Engineer: The target is an ArsR family transcriptional regulator from Bacillales.

Target sequence: MLEHVTDQAGLKQAVKVYKALGEPTRLKIALLLTEERNLCCTDIKSKLESIAGSTLSHHLKQLTDCGLLEQRKDGTYVFFSVNREVARKYAPYLLD

Starting minibinder sequence: SVFEELLDAKKGYFVTEYDYLLEQSRSPEVKRRIREAKADFLRRQEGFVEEFKRAGSASQKMIRDYLSFLSEQLGIMSRLRDAVKATN

This is the structural model for those sequences.
């Protein structure tokens, strides 16, 4: 069940998350990262069909900017995963 | 207003999810259920948009009612997602 989001800050965060997920490619990226955690750009690109690297980078930035994804550096690679606290609070169905 | 932005964002999100499920489903029966759920969502969503336009602002009751509606819709979506998995 959705968290009760009745204060202004919570509503603004919810709007950011839903705007980010209101695009087919970004929804697919979010769903992919709930099943296959800690993927780098190359992994994500290989699992998505026909996406340009610059387009993928733009989508990943939008997802990280709203807080739904987090990134972690491990050596020279940057890995992405779903921020489960944000997902649990604003988009819990992703964790099903 | 933030509530108007929420209305727009949620519409976009649910349409995107329903269209994704339609794309994934291989079952005509499940596709029919998804189309019906999408149509019902859009009809009820428009009702909230019209109520907001008529009132000119979002009362606490309107916000609570909308959040309750969205919670119900997420449950419907979860069951449709399960049905897609079960019939593919």
């Amino acid at each position: 069940m959705l968290e009760h989001v009745t204060d202004q800050a919570g509503l603004k965060q919810a709007v950011k998350v839903y705007k980010a997920l209101g695009e087919p490619t970004r929804l697919k990226i979010a769903l992919l990262l709930t099943e296959e955690r800690n993927l780098c750009c190359t992994d994500i690109k290989s699992k998505l069909e026909s996406i340009a690297g610059s387009t993928l980078s733009h989508h990943l930035k939008q997802l990280t900017d709203c807080g739904l994804l987090e990134q972690r550096k491990d050596g020279t690679y940057v890995f992405f995963s779903v921020n489960r606290e944000v997902a649990r609070k604003y988009a819990p169905y992703l964790l099903d | 207003s933030v509530f108007e932005e929420l209305l727009d964002a949620k519409k976009g999100y649910f349409v995107t999810e329903y269209d994704y499920l339609l794309e994934q489903s291989r079952s005509p029966e499940v596709k029919r259920r998804i189309r019906e759920a999408k149509a019902d969502f859009l009809r009820r969503q428009e009702g909230f948009v019209e109520e907001f336009k008529r009132a000119g602002s979002a009362s606490q009751k309107m916000i609570r009612d909308y959040l309750s509606f969205l919670s119900e819709q997420l449950g419907i979506m979860s069951r449709l997602r399960d049905a897609v998995k079960a019939t593919n």

Analyst: All structures and binding outcomes here are computed predictions rather than measurements.

Engineer: What does phenylalanine in place of Glu17, on the binder's first helix, do?

Analyst: It is predicted to boost binding, and this design becomes the baseline. Glutamate rests against only the target's Leu27, whereas the ring also reaches Leu31 and Tyr93. That largely nonpolar patch probably suits an aromatic side chain better than a charged one. The gain comes even though binder Leu6 loses contact with target Tyr18.

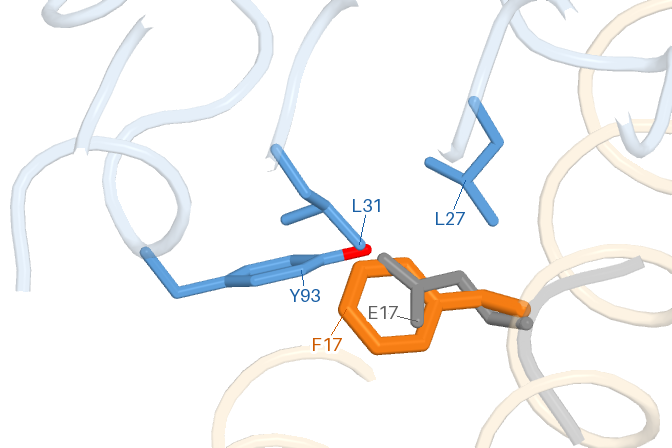
Phenylalanine (orange) in place of binder Glu17 (gray), with target Leu27, Leu31 and Tyr93 in blue. Dashes in these pictures mark polar contacts in a single prediction; some don't hold up in repeat predictions, and the text doesn't count them.

Engineer: How about arginine in place of Lys85, on the third helix?

Analyst: Predicted binding is about the same, so the baseline stays. Lysine has no steady partner here, and arginine only grazes the target's Asp96. The charges are complementary, but so faint a contact seems to add little.

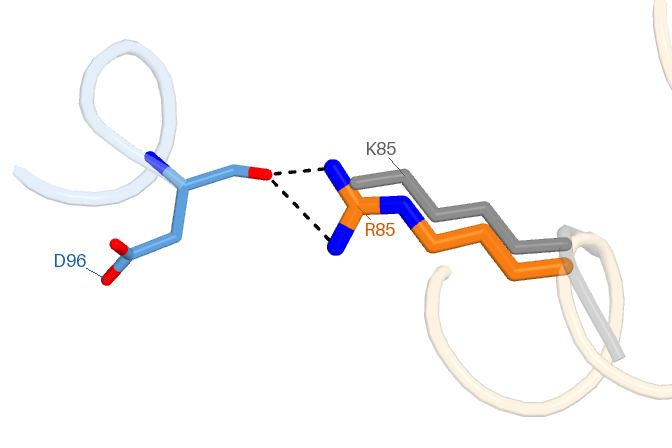
Arginine in place of binder Lys85, with target Asp96.

Engineer: And isoleucine in place of Val2, together with methionine in place of Phe17?

Analyst: The pair leaves expected binding essentially unchanged, and neither is kept. Isoleucine retains the target's Leu11 and Lys12 but loses Gln8, while methionine retains Leu27 and Tyr93 but loses Leu31. Target Tyr93 also trades packing with binder Leu74 for packing with Arg81. Both swaps preserve hydrophobic character, which may be why they are tolerated.

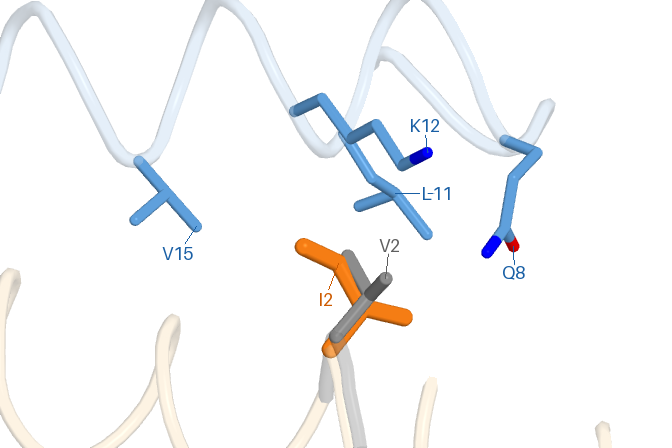
Isoleucine in place of binder Val2, with target Gln8, Leu11, Lys12 and Val15.

Engineer: What happens with isoleucine in place of Glu5, on the first helix?

Analyst: That is predicted to diminish binding sharply, so Glu5 stays. Both side chains lie against the target's Val15, but only glutamate can form the salt bridge with Lys19. Losing that charge pair is the likely cost, though binder Val2 also slips off target Lys12, and binder Leu6 regains Tyr18.

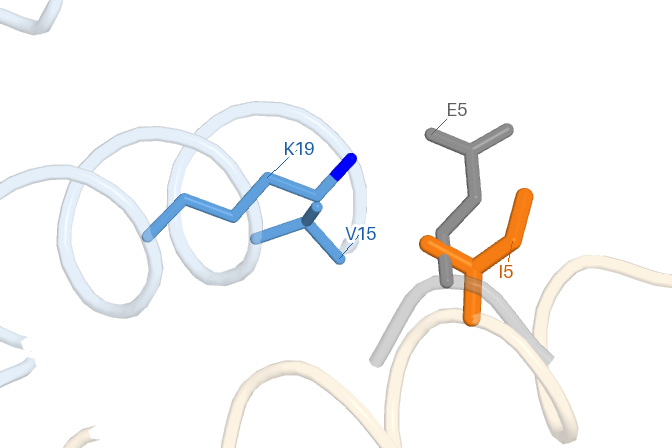
Isoleucine in place of binder Glu5, with target Val15 and Lys19.

Engineer: What about glutamate in place of Arg81, on the third helix?

Analyst: The charge reversal is predicted to diminish binding and is dropped. Arginine hydrogen-bonds to the backbone of the target's Tyr93, while glutamate finds no lasting contact. A carboxylate cannot donate that bond, and it may also be repelled by the target's nearby Asp96.

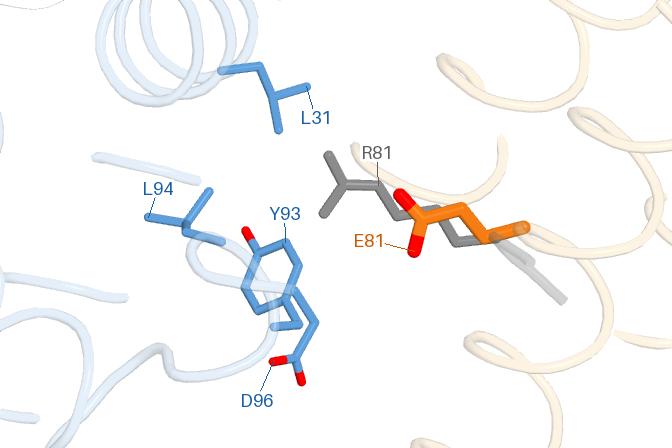
Glutamate in place of binder Arg81, with target Leu31, Tyr93, Leu94 and Asp96.

Engineer: Suppose the design has alanine in place of Lys10 and lysine in place of Leu67.

Analyst: Together they are predicted to boost binding, and both enter the baseline. On the first helix, alanine gives up a hydrogen bond to the target's Tyr18 but still sits against it. On the third, lysine trades leucine's packing with target Val5 for glancing contact with Asp7 and Leu11. Binder Leu6 now meets target Tyr18, and binder Leu74 meets Pro92. The helices may settle more snugly, but this design cannot separate the two swaps.

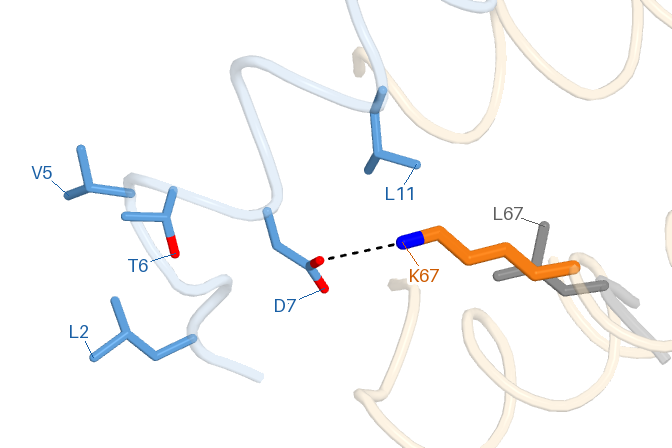
Lysine in place of binder Leu67, with target Val5, Asp7 and Leu11.

Engineer: How does valine in place of Ala10 fare, with lysine in place of Glu23?

Analyst: Computed binding holds roughly level, and the baseline stands. Valine contacts the target's Tyr18 as alanine does. Glu23 only brushes target Lys28, so there is probably little to lose when lysine lets go. Elsewhere, binder Ala9 and Leu70 pick up target Lys19 and Leu2 respectively, while binder Leu6 loses Tyr18.

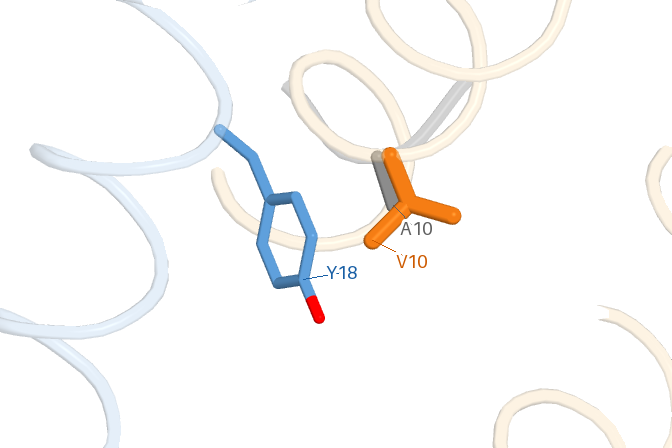
Valine in place of binder Ala10, with target Tyr18.

Engineer: And asparagine in place of Ala10, with isoleucine in place of Thr16?

Analyst: This design is predicted to diminish binding greatly and is set aside. Isoleucine covers the same target residues as threonine, Gly22, Glu23, Pro24 and Leu27, but lacks the hydroxyl that bonds to the Gly22 backbone. Asparagine still touches target Tyr18. The missing hydrogen bond is a plausible cause, though a polar amide at position 10 could contribute.

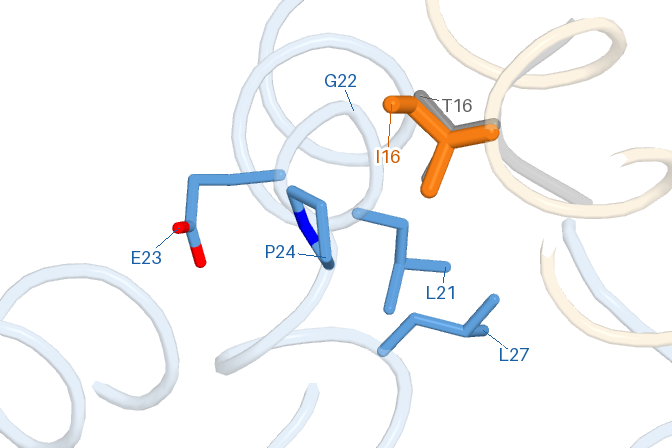
Isoleucine in place of binder Thr16, with target Gly22, Glu23, Pro24 and Leu27.

Engineer: What of valine in place of Leu6, plus glutamate in place of Ile63?

Analyst: They are predicted to diminish binding, so neither carries forward. The shorter valine keeps the target's Val15 but no longer reaches Ala14 or Tyr18. On the third helix, glutamate gives up isoleucine's contact with target Leu11. The salt bridge from binder Glu5 to target Lys19 also disappears. Either swap could be responsible, since both remove nonpolar packing.

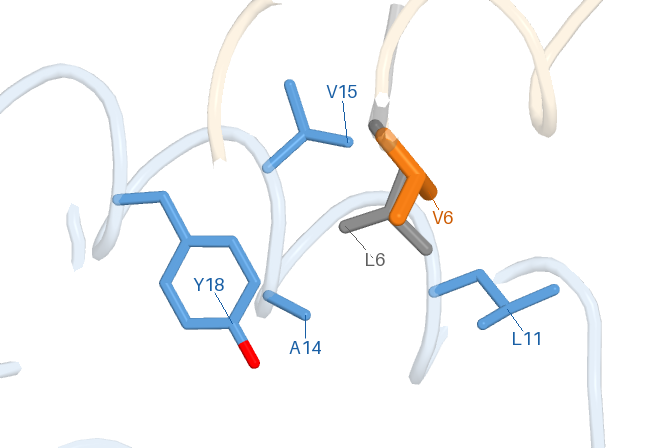
Valine in place of binder Leu6, with target Leu11, Ala14, Val15 and Tyr18.

Engineer: What does alanine in place of Tyr13, midway along the first helix, do?

Analyst: It is predicted to boost binding and joins the baseline. Tyrosine hydrogen-bonds to the target's Tyr93 and the backbone of Tyr90, and presses against Tyr18, Leu21 and Tyr93. Alanine keeps only Tyr18 and Leu21. However, binder Ala9, Phe14 and Leu70 gain contacts with target Lys19, Tyr18 and Leu2 respectively. Removing the bulky ring may let the surrounding surfaces fit better, outweighing the lost bonds.

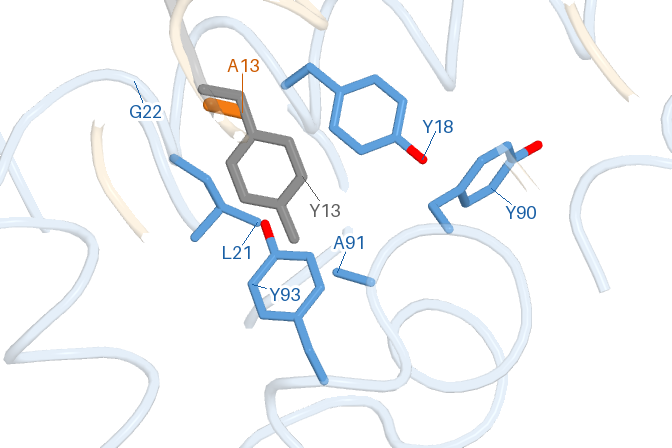
Alanine in place of binder Tyr13, with target Tyr18, Leu21, Tyr90 and Tyr93.

Engineer: And leucine in place of Met77, on the third helix?

Analyst: No real change in binding is predicted, so methionine remains. Either hydrophobic side chain lies against the target's Tyr93. Binder Phe14 and Leu70 lose their packing and Lys67 loses a hydrogen bond, so the contacts don't fully explain the level result.

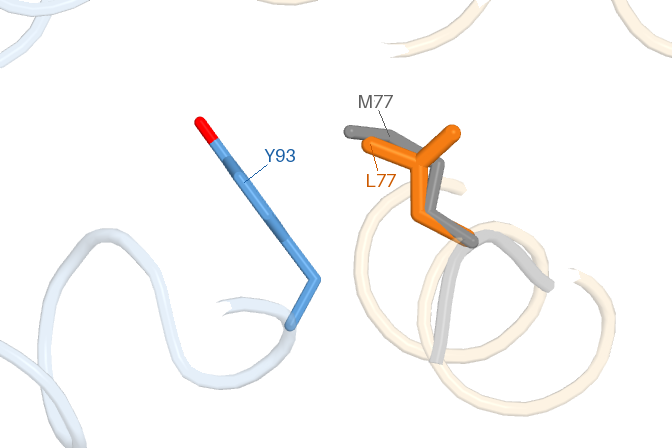
Leucine in place of binder Met77, with target Tyr93.

Engineer: How about leucine in place of Lys67, with serine in place of Thr87?

Analyst: Modelled binding is much the same, and neither is adopted. Lysine in this baseline touches the target's Val5 and hydrogen-bonds to its backbone. Leucine instead nestles against Leu2, Thr6 and Leu11, while binder Ser71 gains a hydrogen bond to target Glu3. Neither residue at position 87 steadily engages the target.

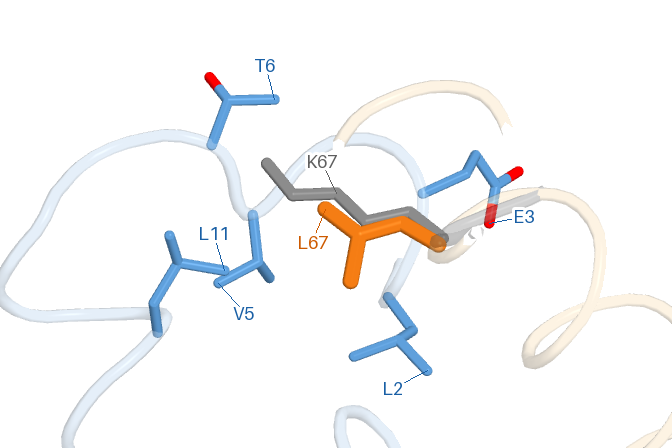
Leucine in place of binder Lys67, with target Leu2, Val5, Thr6 and Leu11.

Engineer: What about leucine in place of Lys67 alone?

Analyst: It too is predicted to leave binding about level, so lysine stays. The same exchange of a backbone bond for nonpolar packing appears. Since restoring leucine costs nothing evident, the earlier paired gain may owe more to Ala10, although position 13 has changed in between.

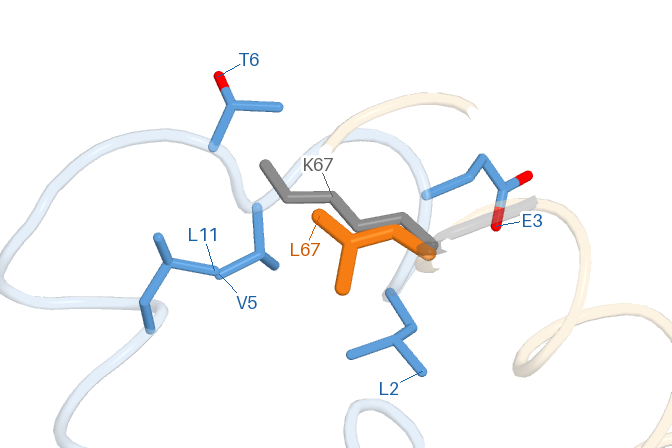
Leucine in place of binder Lys67, with target Leu2, Glu3, Val5, Thr6 and Leu11.

Engineer: And methionine in place of Lys67, with tryptophan in place of Ser78?

Analyst: Expected binding hardly moves, and the baseline holds. Methionine loses the backbone bond but contacts the target's Leu2, Glu3, Val5 and Leu11. Tryptophan leans on target Pro92 and Tyr93, which serine only skims. Binder Ile63 and Ser71 gain contacts too, so more contact does not necessarily improve the prediction.

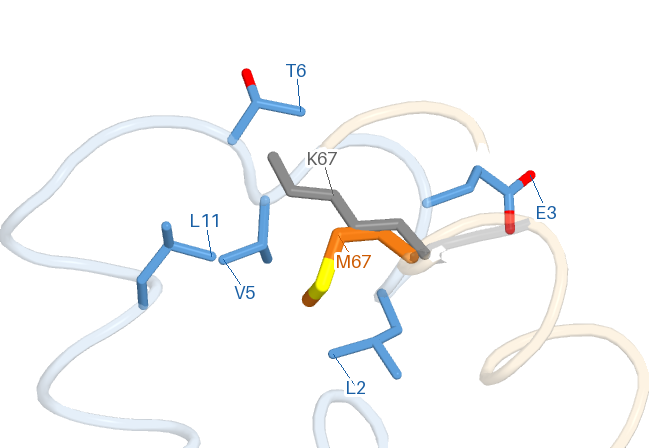
Methionine in place of binder Lys67, with target Leu2, Glu3, Val5 and Leu11.

Engineer: What comes of serine in place of Ala13?

Analyst: The swap is neutral for predicted binding, so alanine is retained. Serine fits against the same target residues, Tyr18 and Leu21, and binder Ser78 gains packing and a backbone hydrogen bond with target Tyr93. This is consistent with small size being what matters at position 13.

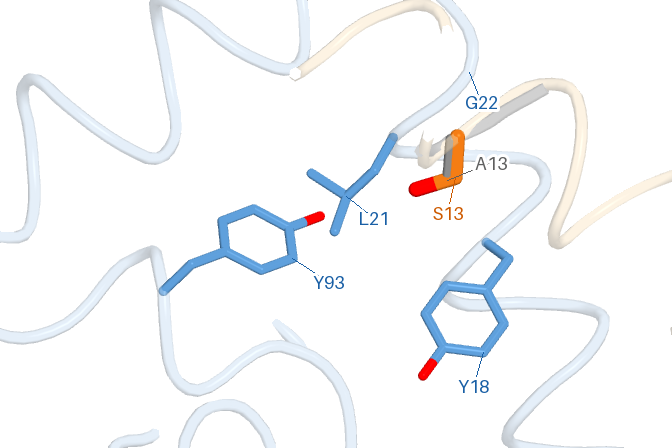
Serine in place of binder Ala13, with target Tyr18, Leu21, Gly22 and Tyr93.

Engineer: How does lysine in place of Leu6 fare?

Analyst: Binding is predicted to stay comparable, and leucine remains. Lysine keeps the target's Ala14 and exchanges Val15 and Tyr18 for Leu11, while binder Lys67, Leu70 and Ser71 lose contacts near the target's amino terminus. Its long hydrocarbon stem may partly stand in for leucine.

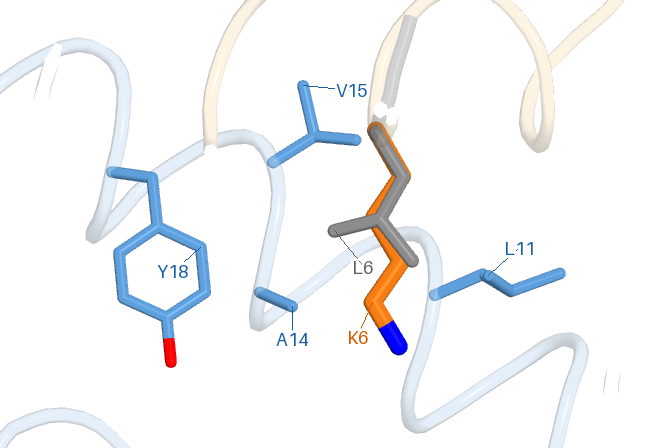
Lysine in place of binder Leu6, with target Leu11, Ala14, Val15 and Tyr18.

Engineer: And tyrosine in place of Phe17?

Analyst: It makes little difference to computed binding, so phenylalanine stays. Both rings rest on the target's Leu27 and Tyr93, and the added hydroxyl finds no hydrogen bond with the target. Binder Lys67 gains a salt bridge to target Asp7, while binder Ser71 loses packing with Glu3.

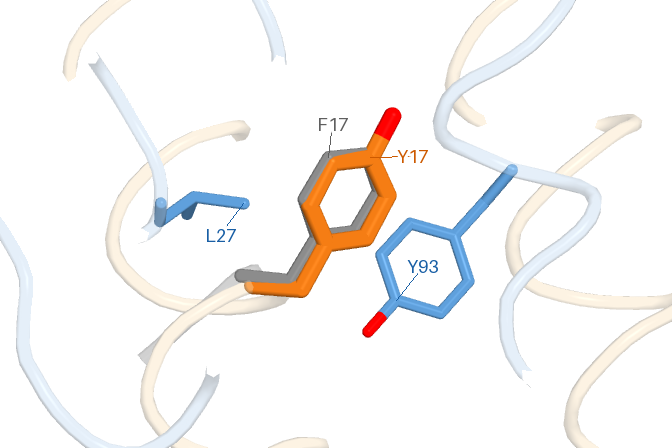
Tyrosine in place of binder Phe17, with target Leu27 and Tyr93.

Engineer: Which design ranks best overall?

Analyst: The one with alanine in place of both Lys10 and Tyr13, phenylalanine in place of Glu17, and lysine in place of Leu67. Together these are predicted to boost binding greatly over the start, and the interface is modelled with confidence.

Its sequence: SVFEELLDAAKGAFVTFYDYLLEQSRSPEVKRRIREAKADFLRRQEGFVEEFKRAGSASQKMIRDYKSFLSEQLGIMSRLRDAVKATN

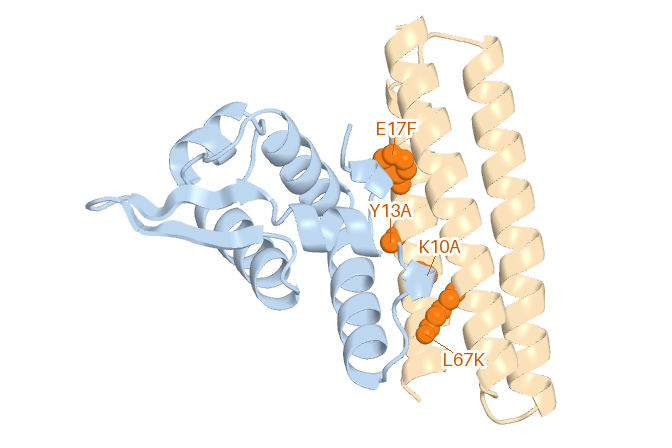
The whole final complex, with the target pale blue, the binder pale orange and side chains that differ from the start as orange spheres.

Engineer: So what does this target want from a binder?

Analyst: The predictions favor a first helix with a largely nonpolar face: Val2 and Leu6 along the target's Leu11 to Tyr18, small residues at 10 and 13 beside target Tyr18, and Phe17 and Tyr20 over target Leu27. Position 13 accepts alanine or serine, and position 17 prefers a ring, or perhaps methionine, to glutamate.

They also favor specific polar anchors: binder Glu5 pairing with target Lys19, Arg81 bonding to the target's Tyr93 backbone, and probably Thr16 bonding to the Gly22 backbone. On the third helix, Leu70, Leu74 and Met77 supply hydrophobic packing near the target's two ends, while position 67 tolerates varied long side chains.

The things to avoid are removing the acid at 5, reversing the charge at 81 and placing bulky tyrosine at 13. With less certainty, because they come only in pairs, the predictions also disfavor asparagine at 10 with isoleucine at 16, and valine at 6 with glutamate at 63.